# Reading an Antibody Interface on a DUF2283 Protein

The target is a bacterial DUF2283 domain-containing protein, or possibly one domain of it. Its binding site spans several strands and neighbouring loops, where acidic side chains mingle with lysines, threonines and hydrophobic residues.

Target sequence: MKLKYFPDTDTLHITLSDGKVIETKDLNENILIDLDKDGKVISMTIEHARQKDKSLDVSYQTISSSSI

The starting binder, an antibody Fv: VH: EVQLLESGGGLVQPGGSLRLSCAASGFTLNSYWMSWVRQAPGKGLEWVSSIYVSIGDTYYADSVKGRFTISRDNSKNTLYLQMNSLRAEDTAVYYCARFVRFSPRTPKPTDVWGQGTTVTVSS VL: QAVLTQPASLSASPGASASLTCTLRSGISVGDYYIYWYQQKPGSPPQYLLRYFSDSRKQQGSGVPSRFSGSKDASANAGILLISGLQSEDEADYYCMIRDDGIYVFGGGTKLTVL

Predicted structure:
């Protein structure tokens, strides 16, 4: 998974997998998705990615599925 | 009220250069794939170049790679095509186009094309 | 070898149906692409008609009558535009197009004559 932030357009682009994009569509007014022939999401583009007055902050966390 | 208006066409000698402009109104270029498509006199449509405006990724037909450059100026809401090393076979009407995009809120989309600007490459 | 091949011309009678084909070259499969269709009348830019991937993945353009429809013939590796109930205003050039990542490719176009 690759993230690219474009400050001039306030746009976050997330590449989820490799593949050929055959379709781009809107999820909502701020989110585009790129799909392959099977409907798999290849990438997402998130506009207005910053919340007001803040820099972009990205973190990830792996949640353990441990049992008792 | 959504419009595209091309300008900058004209007569140019082989080997010359020309810059086409495409002014967008009624929408912001930022979120769109924008394209140049040309049509030689009496011939079919040929895709030339596209840009994914928000991230700046550019794509070119093999026939124009290394000679043409697509770009944009977001502050002017304007798309450009810089054409260098022009050849007689580049003679065409050049259209600026926003191909259809699909949304749950617009189930029957409309594409947007300009009226075109004519480029003639002749000695 | 052209990526998309369309017959140069087709004639049909008013009220009849026309079946316009868009054949993909060998090495690529019609099943993997949306087939976009455009209409162009003399002196005007092209206009989007519809696209077809499958019966559940297809979209008509705004203002495009339902007598225009898309399909595919997998054995011929072709997209198909069907125009039923032909009217004189359907006389135009018709282009197919596919998208592959950021690359777009048009067919050579078919001139439809309604006689």
């Amino acid at each position: 998974m690759k993230l690219k932030y474009f400050p001039d357009t306030d746009t976050l682009h997330i590449t989820l997998s490799d593949g050929k994009v055959i379709e781009t569509k809107d999820l909502n007014e701020n989110i585009l998705i790129d799909l392959d022939k099977d409907g798999k999401v290849i990438s997402m583009t998130i506009e207005h990615a910053r919340q007001k007055d803040k820099s972009l902050d990205v973190s990830y966390q792996t949640i353990s599925s441990s049992s008792i | 009220e959504v419009q595209l208006l091309e300008s900058g066409g004209g007569l140019v000698q082989p080997g010359g250069s020309l810059r086409l402009s495409c002014a967008a109104s009624g929408f912001t270029l930022n979120s769109y794939w924008m394209s140049w498509v040309r049509q030689a006199p009496g011939k079919g449509l040929e895709w030339v170049s596209s840009i994914y405006v928000s991230i700046g990724d550019t794509y070119y037909a093999d026939s124009v790679k290394g000679r043409f450059t697509i770009s944009r100026d977001n502050s002017k809401n304007t798309l450009y095509l810089q054409m260098n090393s022009l050849r007689a076979e580049d003679t065409a009407v050049y259209y600026c186009a926003r191909f259809v995009r699909f949304s749950p809120r617009t189930p029957k989309p409309t594409d947007v094309w300009g009226q075109g600007t004519t480029v003639t490459v002749s000695s | 070898q052209a990526v998309l091949t369309q017959p140069a011309s087709l004639s049909a009678s008013p009220g009849a149906s026309a079946s316009l084909t868009c054949t993909l070259r060998s090495g690529i499969s019609v099943g993997d692409y949306y087939i976009y269709w455009y209409q162009q009348k003399p002196g005007s830019p092209p206009q989007y008609l519809l696209r077809y991937f499958s019966d559940s993945r297809k979209q008509q353009g705004s203002g495009v009558p339902s007598r225009f429809s898309g399909s595919k013939d997998a054995s011929a590796n072709a997209g198909i535009l069907l125009i039923s109930g032909l009217q004189s205003e359907d006389e135009a050039d018709y282009y197919c197009m596919i998208r592959d990542d950021g690359i777009y490719v048009f067919g050579g176009g078919t001139k439809l004559t309604v006689l």

Numbering runs sequentially along each chain, and binder residues are labelled heavy or light. All structures and outcomes here are computed, reflecting predicted interface quality without experimental support. Each candidate is made from, and compared with, the best design so far, called the working design.

## The central strands and the light-chain rim

Should R to K at heavy position 101 and R to V at light position 99 go into affinity maturation?

Prediction: No; they seem to undermine binding. In CDR-H3, lysine keeps the salt bridge to target D26 but loses arginine's packing against target T24 and L32. In CDR-L3, valine cannot supply the hydrogen bond to target T24. Either loss could matter.

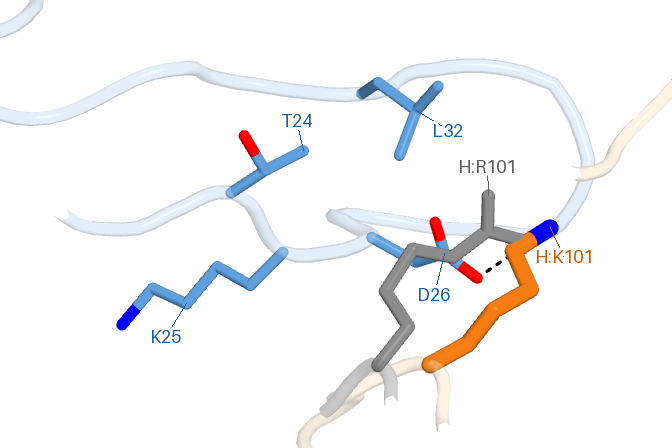
R to K at heavy position 101, with the old side chain gray, the new one orange, and target T24, D26 and L32 blue. Throughout, dashed lines are the polar contacts of just the one model drawn; the text counts only contacts that most of the models share.

What happens to affinity with Y to R at heavy position 52 and D to E at light position 100?

Prediction: Affinity rises, and both mutations enter the working design. In CDR-H2, arginine gives up tyrosine's packing on target L32, keeps the hydrogen bond to target T45 and adds a salt bridge to target D34. Light E100 pairs with target K20 as aspartate did, so the new bridge is a plausible, though unisolated, cause.

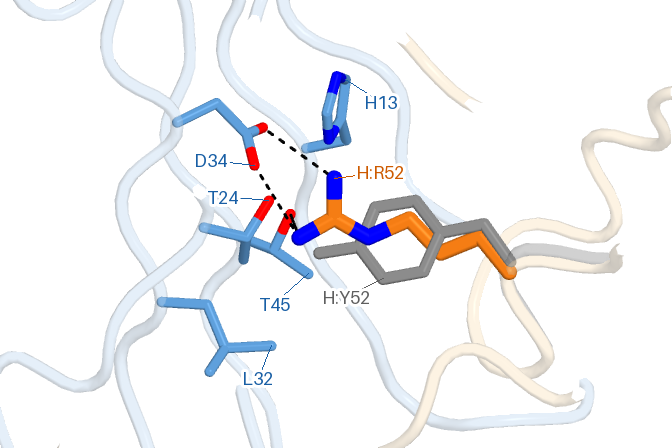
Y to R at heavy position 52, beside target L32, D34 and T45.

Would you expect D to S at light position 32 and E to V at light position 100 to help engagement?

Prediction: No, they should hinder it. Serine in CDR-L1 still lies against target K37, and valine against target K20, but the K20 salt bridge disappears. Removing negative charge beside these lysines probably costs attraction.

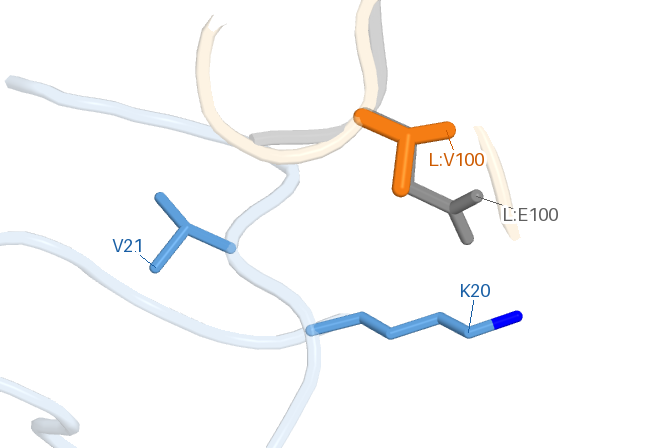
E to V at light position 100, near target K20 and V21.

Is a candidate with S to N at heavy position 31 and R to W at light position 51 worse than the working design?

Prediction: Yes, far worse. In CDR-H1, asparagine touches target E47 without serine's hydrogen bond. In the light framework, tryptophan forfeits the salt bridge to target E23 and finds no lasting partner. Light F53 also leaves target I22, and light R99 loses its bond to target T24, suggesting that the bulky ring disturbs its neighbours.

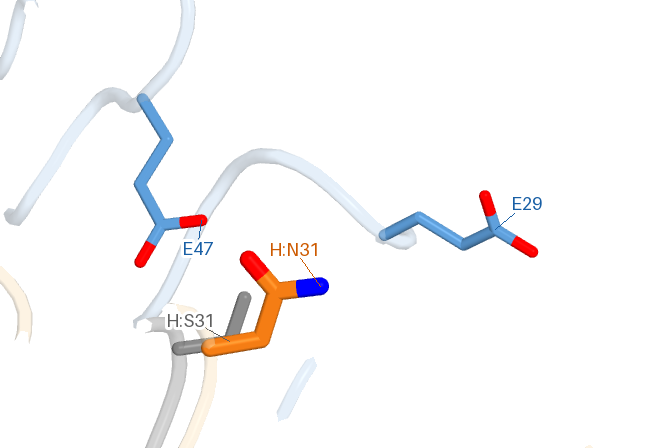
S to N at heavy position 31, with target E29 and E47.

## The heavy-chain loops

What is the net effect of I to V at heavy position 55 and R to F at heavy position 101?

Prediction: A large loss in binding. Valine preserves isoleucine's contacts with target F6 and H13. Phenylalanine rests on target D26 but cannot pair with its charge, and it loses the packing on target T24 and L32, making it the likelier culprit.

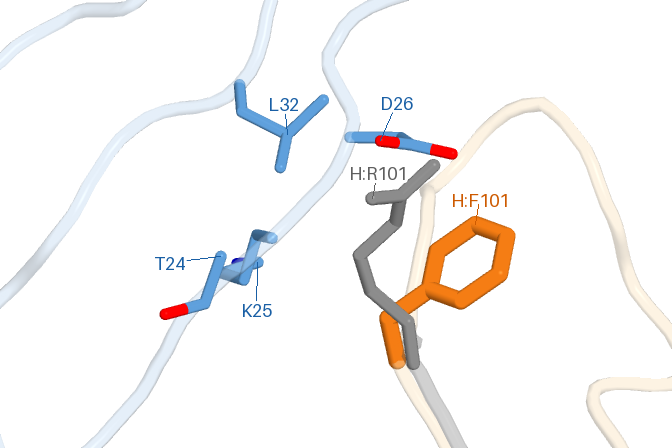
R to F at heavy position 101, among target T24, D26 and L32.

Should we expect a boost from N to Y at heavy position 30 and I to Y at heavy position 55?

Prediction: No, expect a steep decline. Heavy Y30 leaves target T9 to lie against target E47 and hydrogen-bond to target H48, while heavy Y55 still meets target F6 and H13. These contacts do not explain the drop.

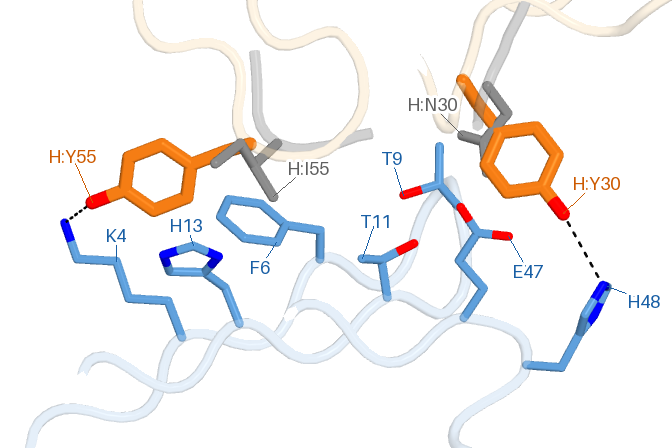
N to Y at heavy position 30 and I to Y at heavy position 55, with target F6, T9, H13, E47 and H48.

## Around the target's K20 to D26 stretch

Do E to D at light position 100 and D to I at light position 101 belong in affinity maturation?

Prediction: No; they seem to undermine binding severely. This candidate cannot be placed reliably on the target, so its contacts are unknown. In the working design, light D101 holds the backbone of target V21 through both its own backbone and its side chain. Isoleucine cannot make the side-chain bond, which may contribute.

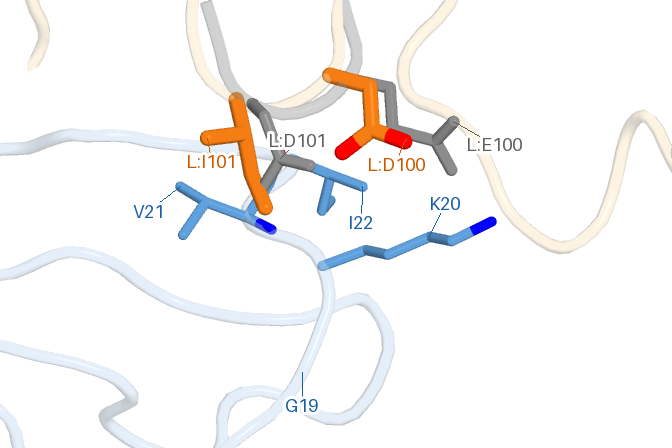
E to D at light position 100 and D to I at light position 101, overlaid on the earlier design's pose near target K20 and V21.

How does affinity respond to R to Y at light position 51 and R to H at light position 99?

Prediction: Affinity falls. Tyrosine only grazes target E23 and K25, and the salt bridges from light positions 51 and 57 to E23 vanish. Histidine hydrogen-bonds to target E23 instead of T24, apparently a poor replacement for positive charge around this glutamate.

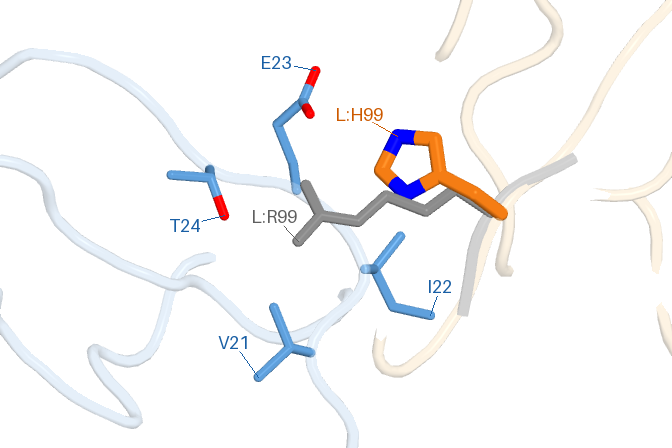
R to H at light position 99, beside target E23 and T24.

Would R to I at heavy position 101 and D to Q at light position 32 help the binder engage?

Prediction: No, they should hinder it greatly. Glutamine stays against target K37, though without a complementary charge. Isoleucine touches target K25 and D26 but loses arginine's salt bridge and its reach to target T24 and L32. Heavy R105 picks up a bridge to target D26, seemingly without making up the difference.

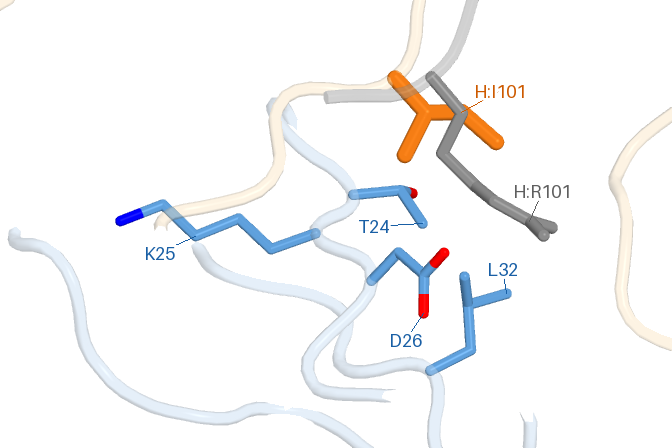
R to I at heavy position 101, with target T24, K25, D26 and L32.

Is binding worse with R to Q at heavy position 52 and D to G at light position 101?

Prediction: Yes, worse. Glutamine retains the hydrogen bond to target T45 but not the salt bridge to target D34. Glycine retains only the backbone-to-backbone bond with target V21. Each mutation removes a side-chain interaction, and we cannot separate their costs.

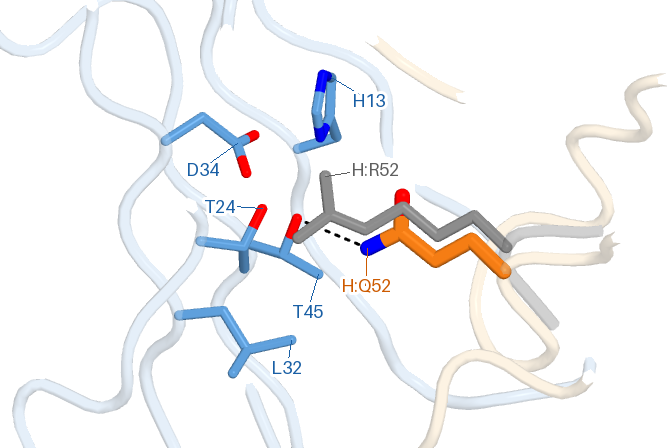
R to Q at heavy position 52, near target D34 and T45.

What is the net result of P to A at heavy position 104 and R to E at light position 99?

Prediction: A large loss in binding. Alanine, like proline, merely brushes target D26. Glutamate loses the hydrogen bond to target T24 and brings negative charge near target E23, where repulsion may add to the cost.

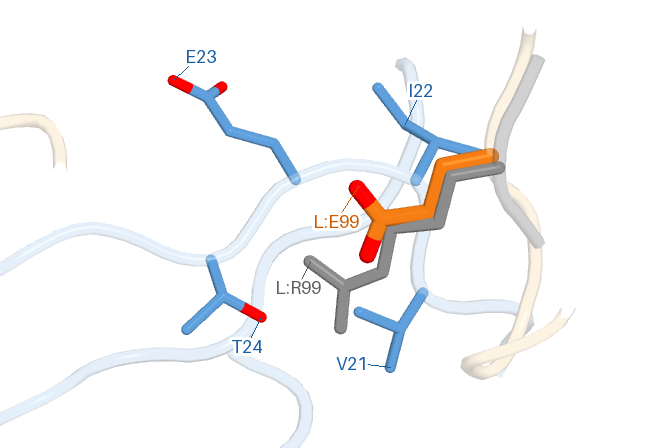
R to E at light position 99, along target V21, I22, E23 and T24.

## CDR-H3 and the patch around target T9

Should we expect N to R at heavy position 30 and P to W at heavy position 104 to boost binding?

Prediction: Yes, a boost is likely, and both are carried forward. Arginine touches target T9 as asparagine did. Where proline hardly reached the target, tryptophan spreads across target K25, D26, L27, I33 and L35, and its backbone hydrogen-bonds to that of D26. Covering this partly hydrophobic surface probably helps, although neither mutation is tested alone.

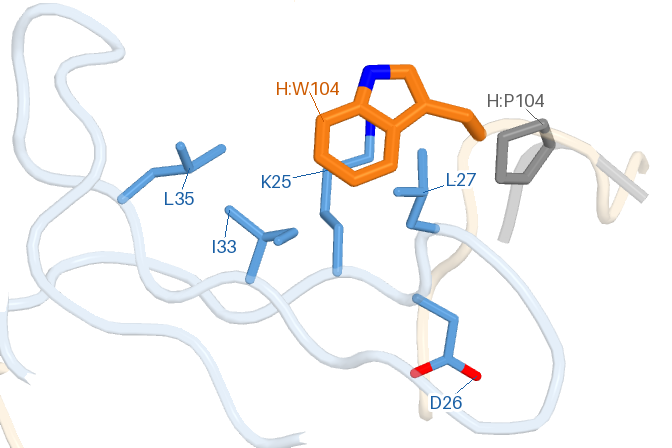
P to W at heavy position 104, with target K25, D26, L27, I33 and L35.

Should affinity maturation take up S to A at heavy position 54 and R to L at light position 99?

Prediction: No; they seem to weaken binding. Alanine preserves serine's backbone bond to target T9 and its packing on target T11. Leucine only skims target V21 and I22, and the hydrogen bond to target T24 is again missing, which points toward the light-chain mutation.

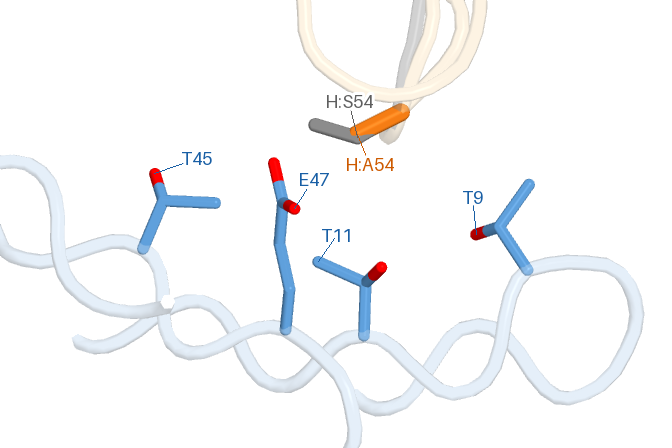
S to A at heavy position 54, beside target T9 and T11.

What happens to affinity with S to W at heavy position 54 and I to W at heavy position 55?

Prediction: Affinity falls. Heavy W54 touches target T9 but loses the backbone bond to it and the packing on target T11. Heavy W55 remains against target F6 and H13. Adjacent tryptophans may be awkward for this loop to accommodate.

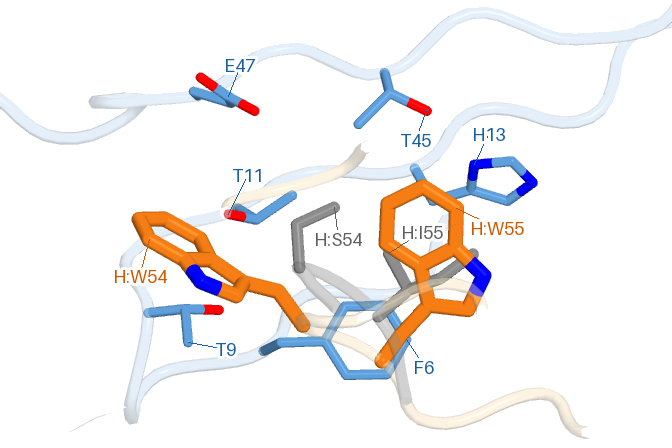
S to W at heavy position 54 and I to W at heavy position 55, with target F6, T9, T11 and H13.

Would you expect I to D at heavy position 55 and S to K at heavy position 103 to aid engagement?

Prediction: No, they should hinder it badly. Aspartate loses target H13 and sets a charge against the nonpolar ring of target F6, probably at a cost in hydration. Lysine sits more firmly on target D26 than serine did, but heavy W104 loses its packing on target D26 and L35, and heavy S54 leaves target T11.

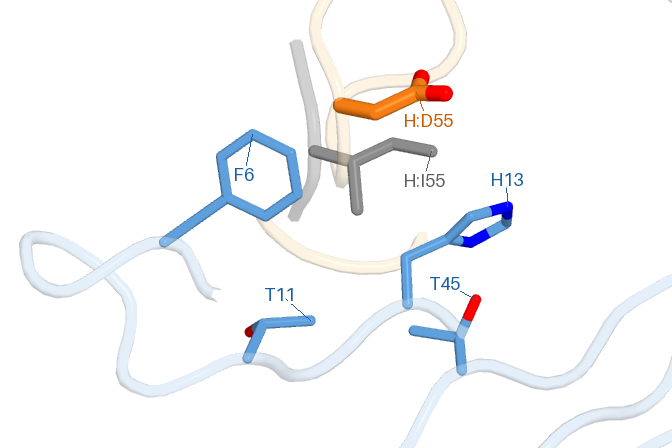
I to D at heavy position 55, near target F6, T11 and H13.

Is a candidate with R to Q at heavy position 30 and R to Y at heavy position 105 a worse binder?

Prediction: No, it is comparable, and the working design stays unchanged. Glutamine keeps contact with target T9 and adds a hydrogen bond to its backbone. Tyrosine lies along target D26, L27 and N28, where arginine made only glancing contact. Extra contacts need not improve an interface.

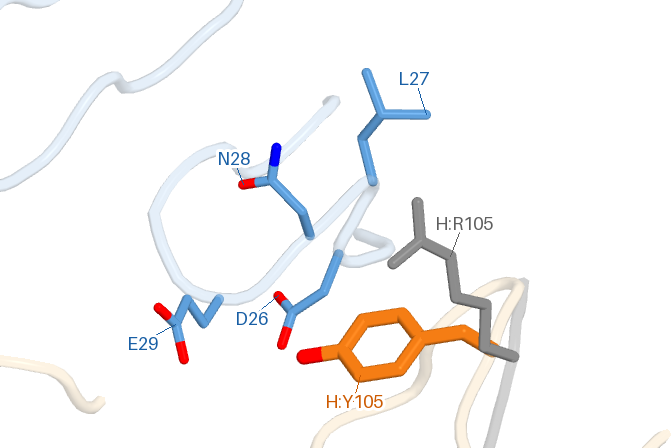
R to Y at heavy position 105, beside target D26, L27 and N28.

## CDR-H2 and the surrounding loops

What is the net effect of Y to R at heavy position 32 and S to Y at heavy position 54?

Prediction: A gain in binding, and both join the working design. Heavy Y54 trades serine's backbone bond to target T9 and contact with target T11 for packing on target T9 and E47. Heavy R32 just reaches target D26, whereas tyrosine had no stable partner, and its charge may suit this acidic area. Heavy R30 also gains a hydrogen bond to target N30, and heavy framework residue N74 meets target T9, so the benefit may be distributed.

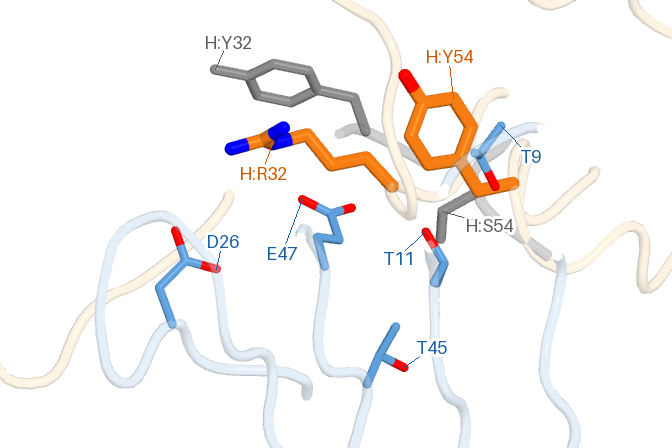
Y to R at heavy position 32 and S to Y at heavy position 54, with target T9, T11, D26 and E47.

Should we expect stronger binding from R to L at heavy position 52 and E to W at light position 100?

Prediction: No, expect a sharp decline. Leucine loses the salt bridge to target D34 and makes no persistent contact, while heavy R30 loses its polar links to target N30 and E47. Tryptophan touches target K20, as glutamate did, but offers no opposite charge. Hydrophobic side chains seem poorly matched to these charged partners.

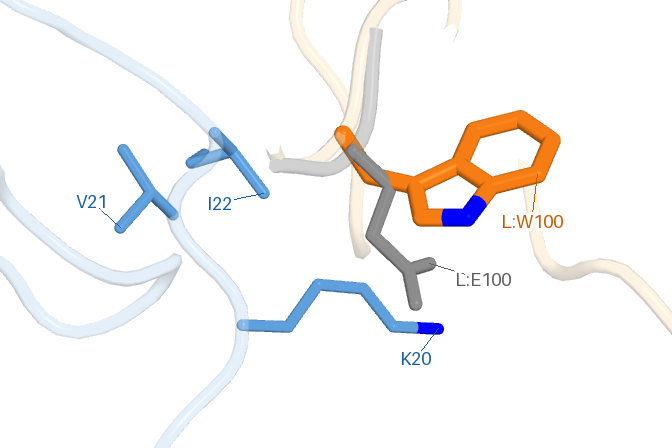
E to W at light position 100, near target K20, V21 and I22.

## The whole interface

The best design overall carries heavy R30, R32, R52, Y54 and W104 together with light E100. Its interface is modelled with confidence and predicted to be far better than the starting one.

Its sequence: VH: EVQLLESGGGLVQPGGSLRLSCAASGFTLRSRWMSWVRQAPGKGLEWVSSIRVYIGDTYYADSVKGRFTISRDNSKNTLYLQMNSLRAEDTAVYYCARFVRFSWRTPKPTDVWGQGTTVTVSS VL: QAVLTQPASLSASPGASASLTCTLRSGISVGDYYIYWYQQKPGSPPQYLLRYFSDSRKQQGSGVPSRFSGSKDASANAGILLISGLQSEDEADYYCMIREDGIYVFGGGTKLTVL

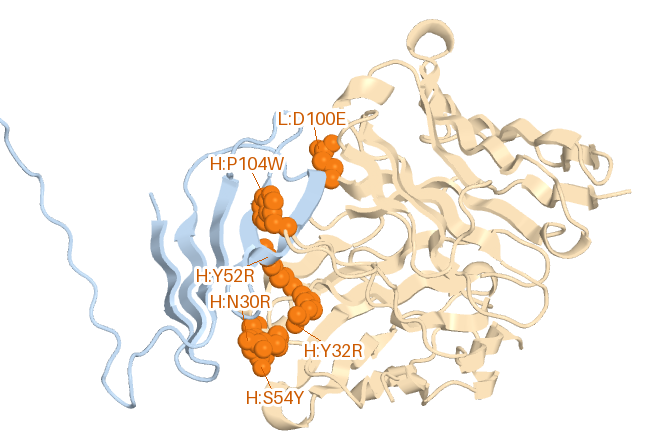
The final complex, with the target pale blue, the binder pale orange and side chains that differ from the start as orange spheres.

So what does this target want? Because the mutations come in pairs, preferences at single positions remain inferences. The predictions favor arginines facing the target's acids: heavy R52 at D34, heavy R101 at D26, and light R51 and R57 at E23. They also favor light R99 for its hydrogen bond to target T24. On the light-chain rim they favor acidic residues, with light D32 near target K37, light E100 near target K20 and light D101 on the backbone of target V21.

For packing, the predictions favor tryptophan at heavy position 104 over target L27, I33 and L35, tyrosine at heavy position 54 alongside heavy R32, and isoleucine at heavy position 55 against target F6 and H13. Heavy positions 30 and 105 appear to allow some variety.

They argue against replacing arginine at heavy positions 52 and 101 or light positions 51 and 99, stripping the light-chain acids, or putting an acid or a bulky ring at heavy position 55.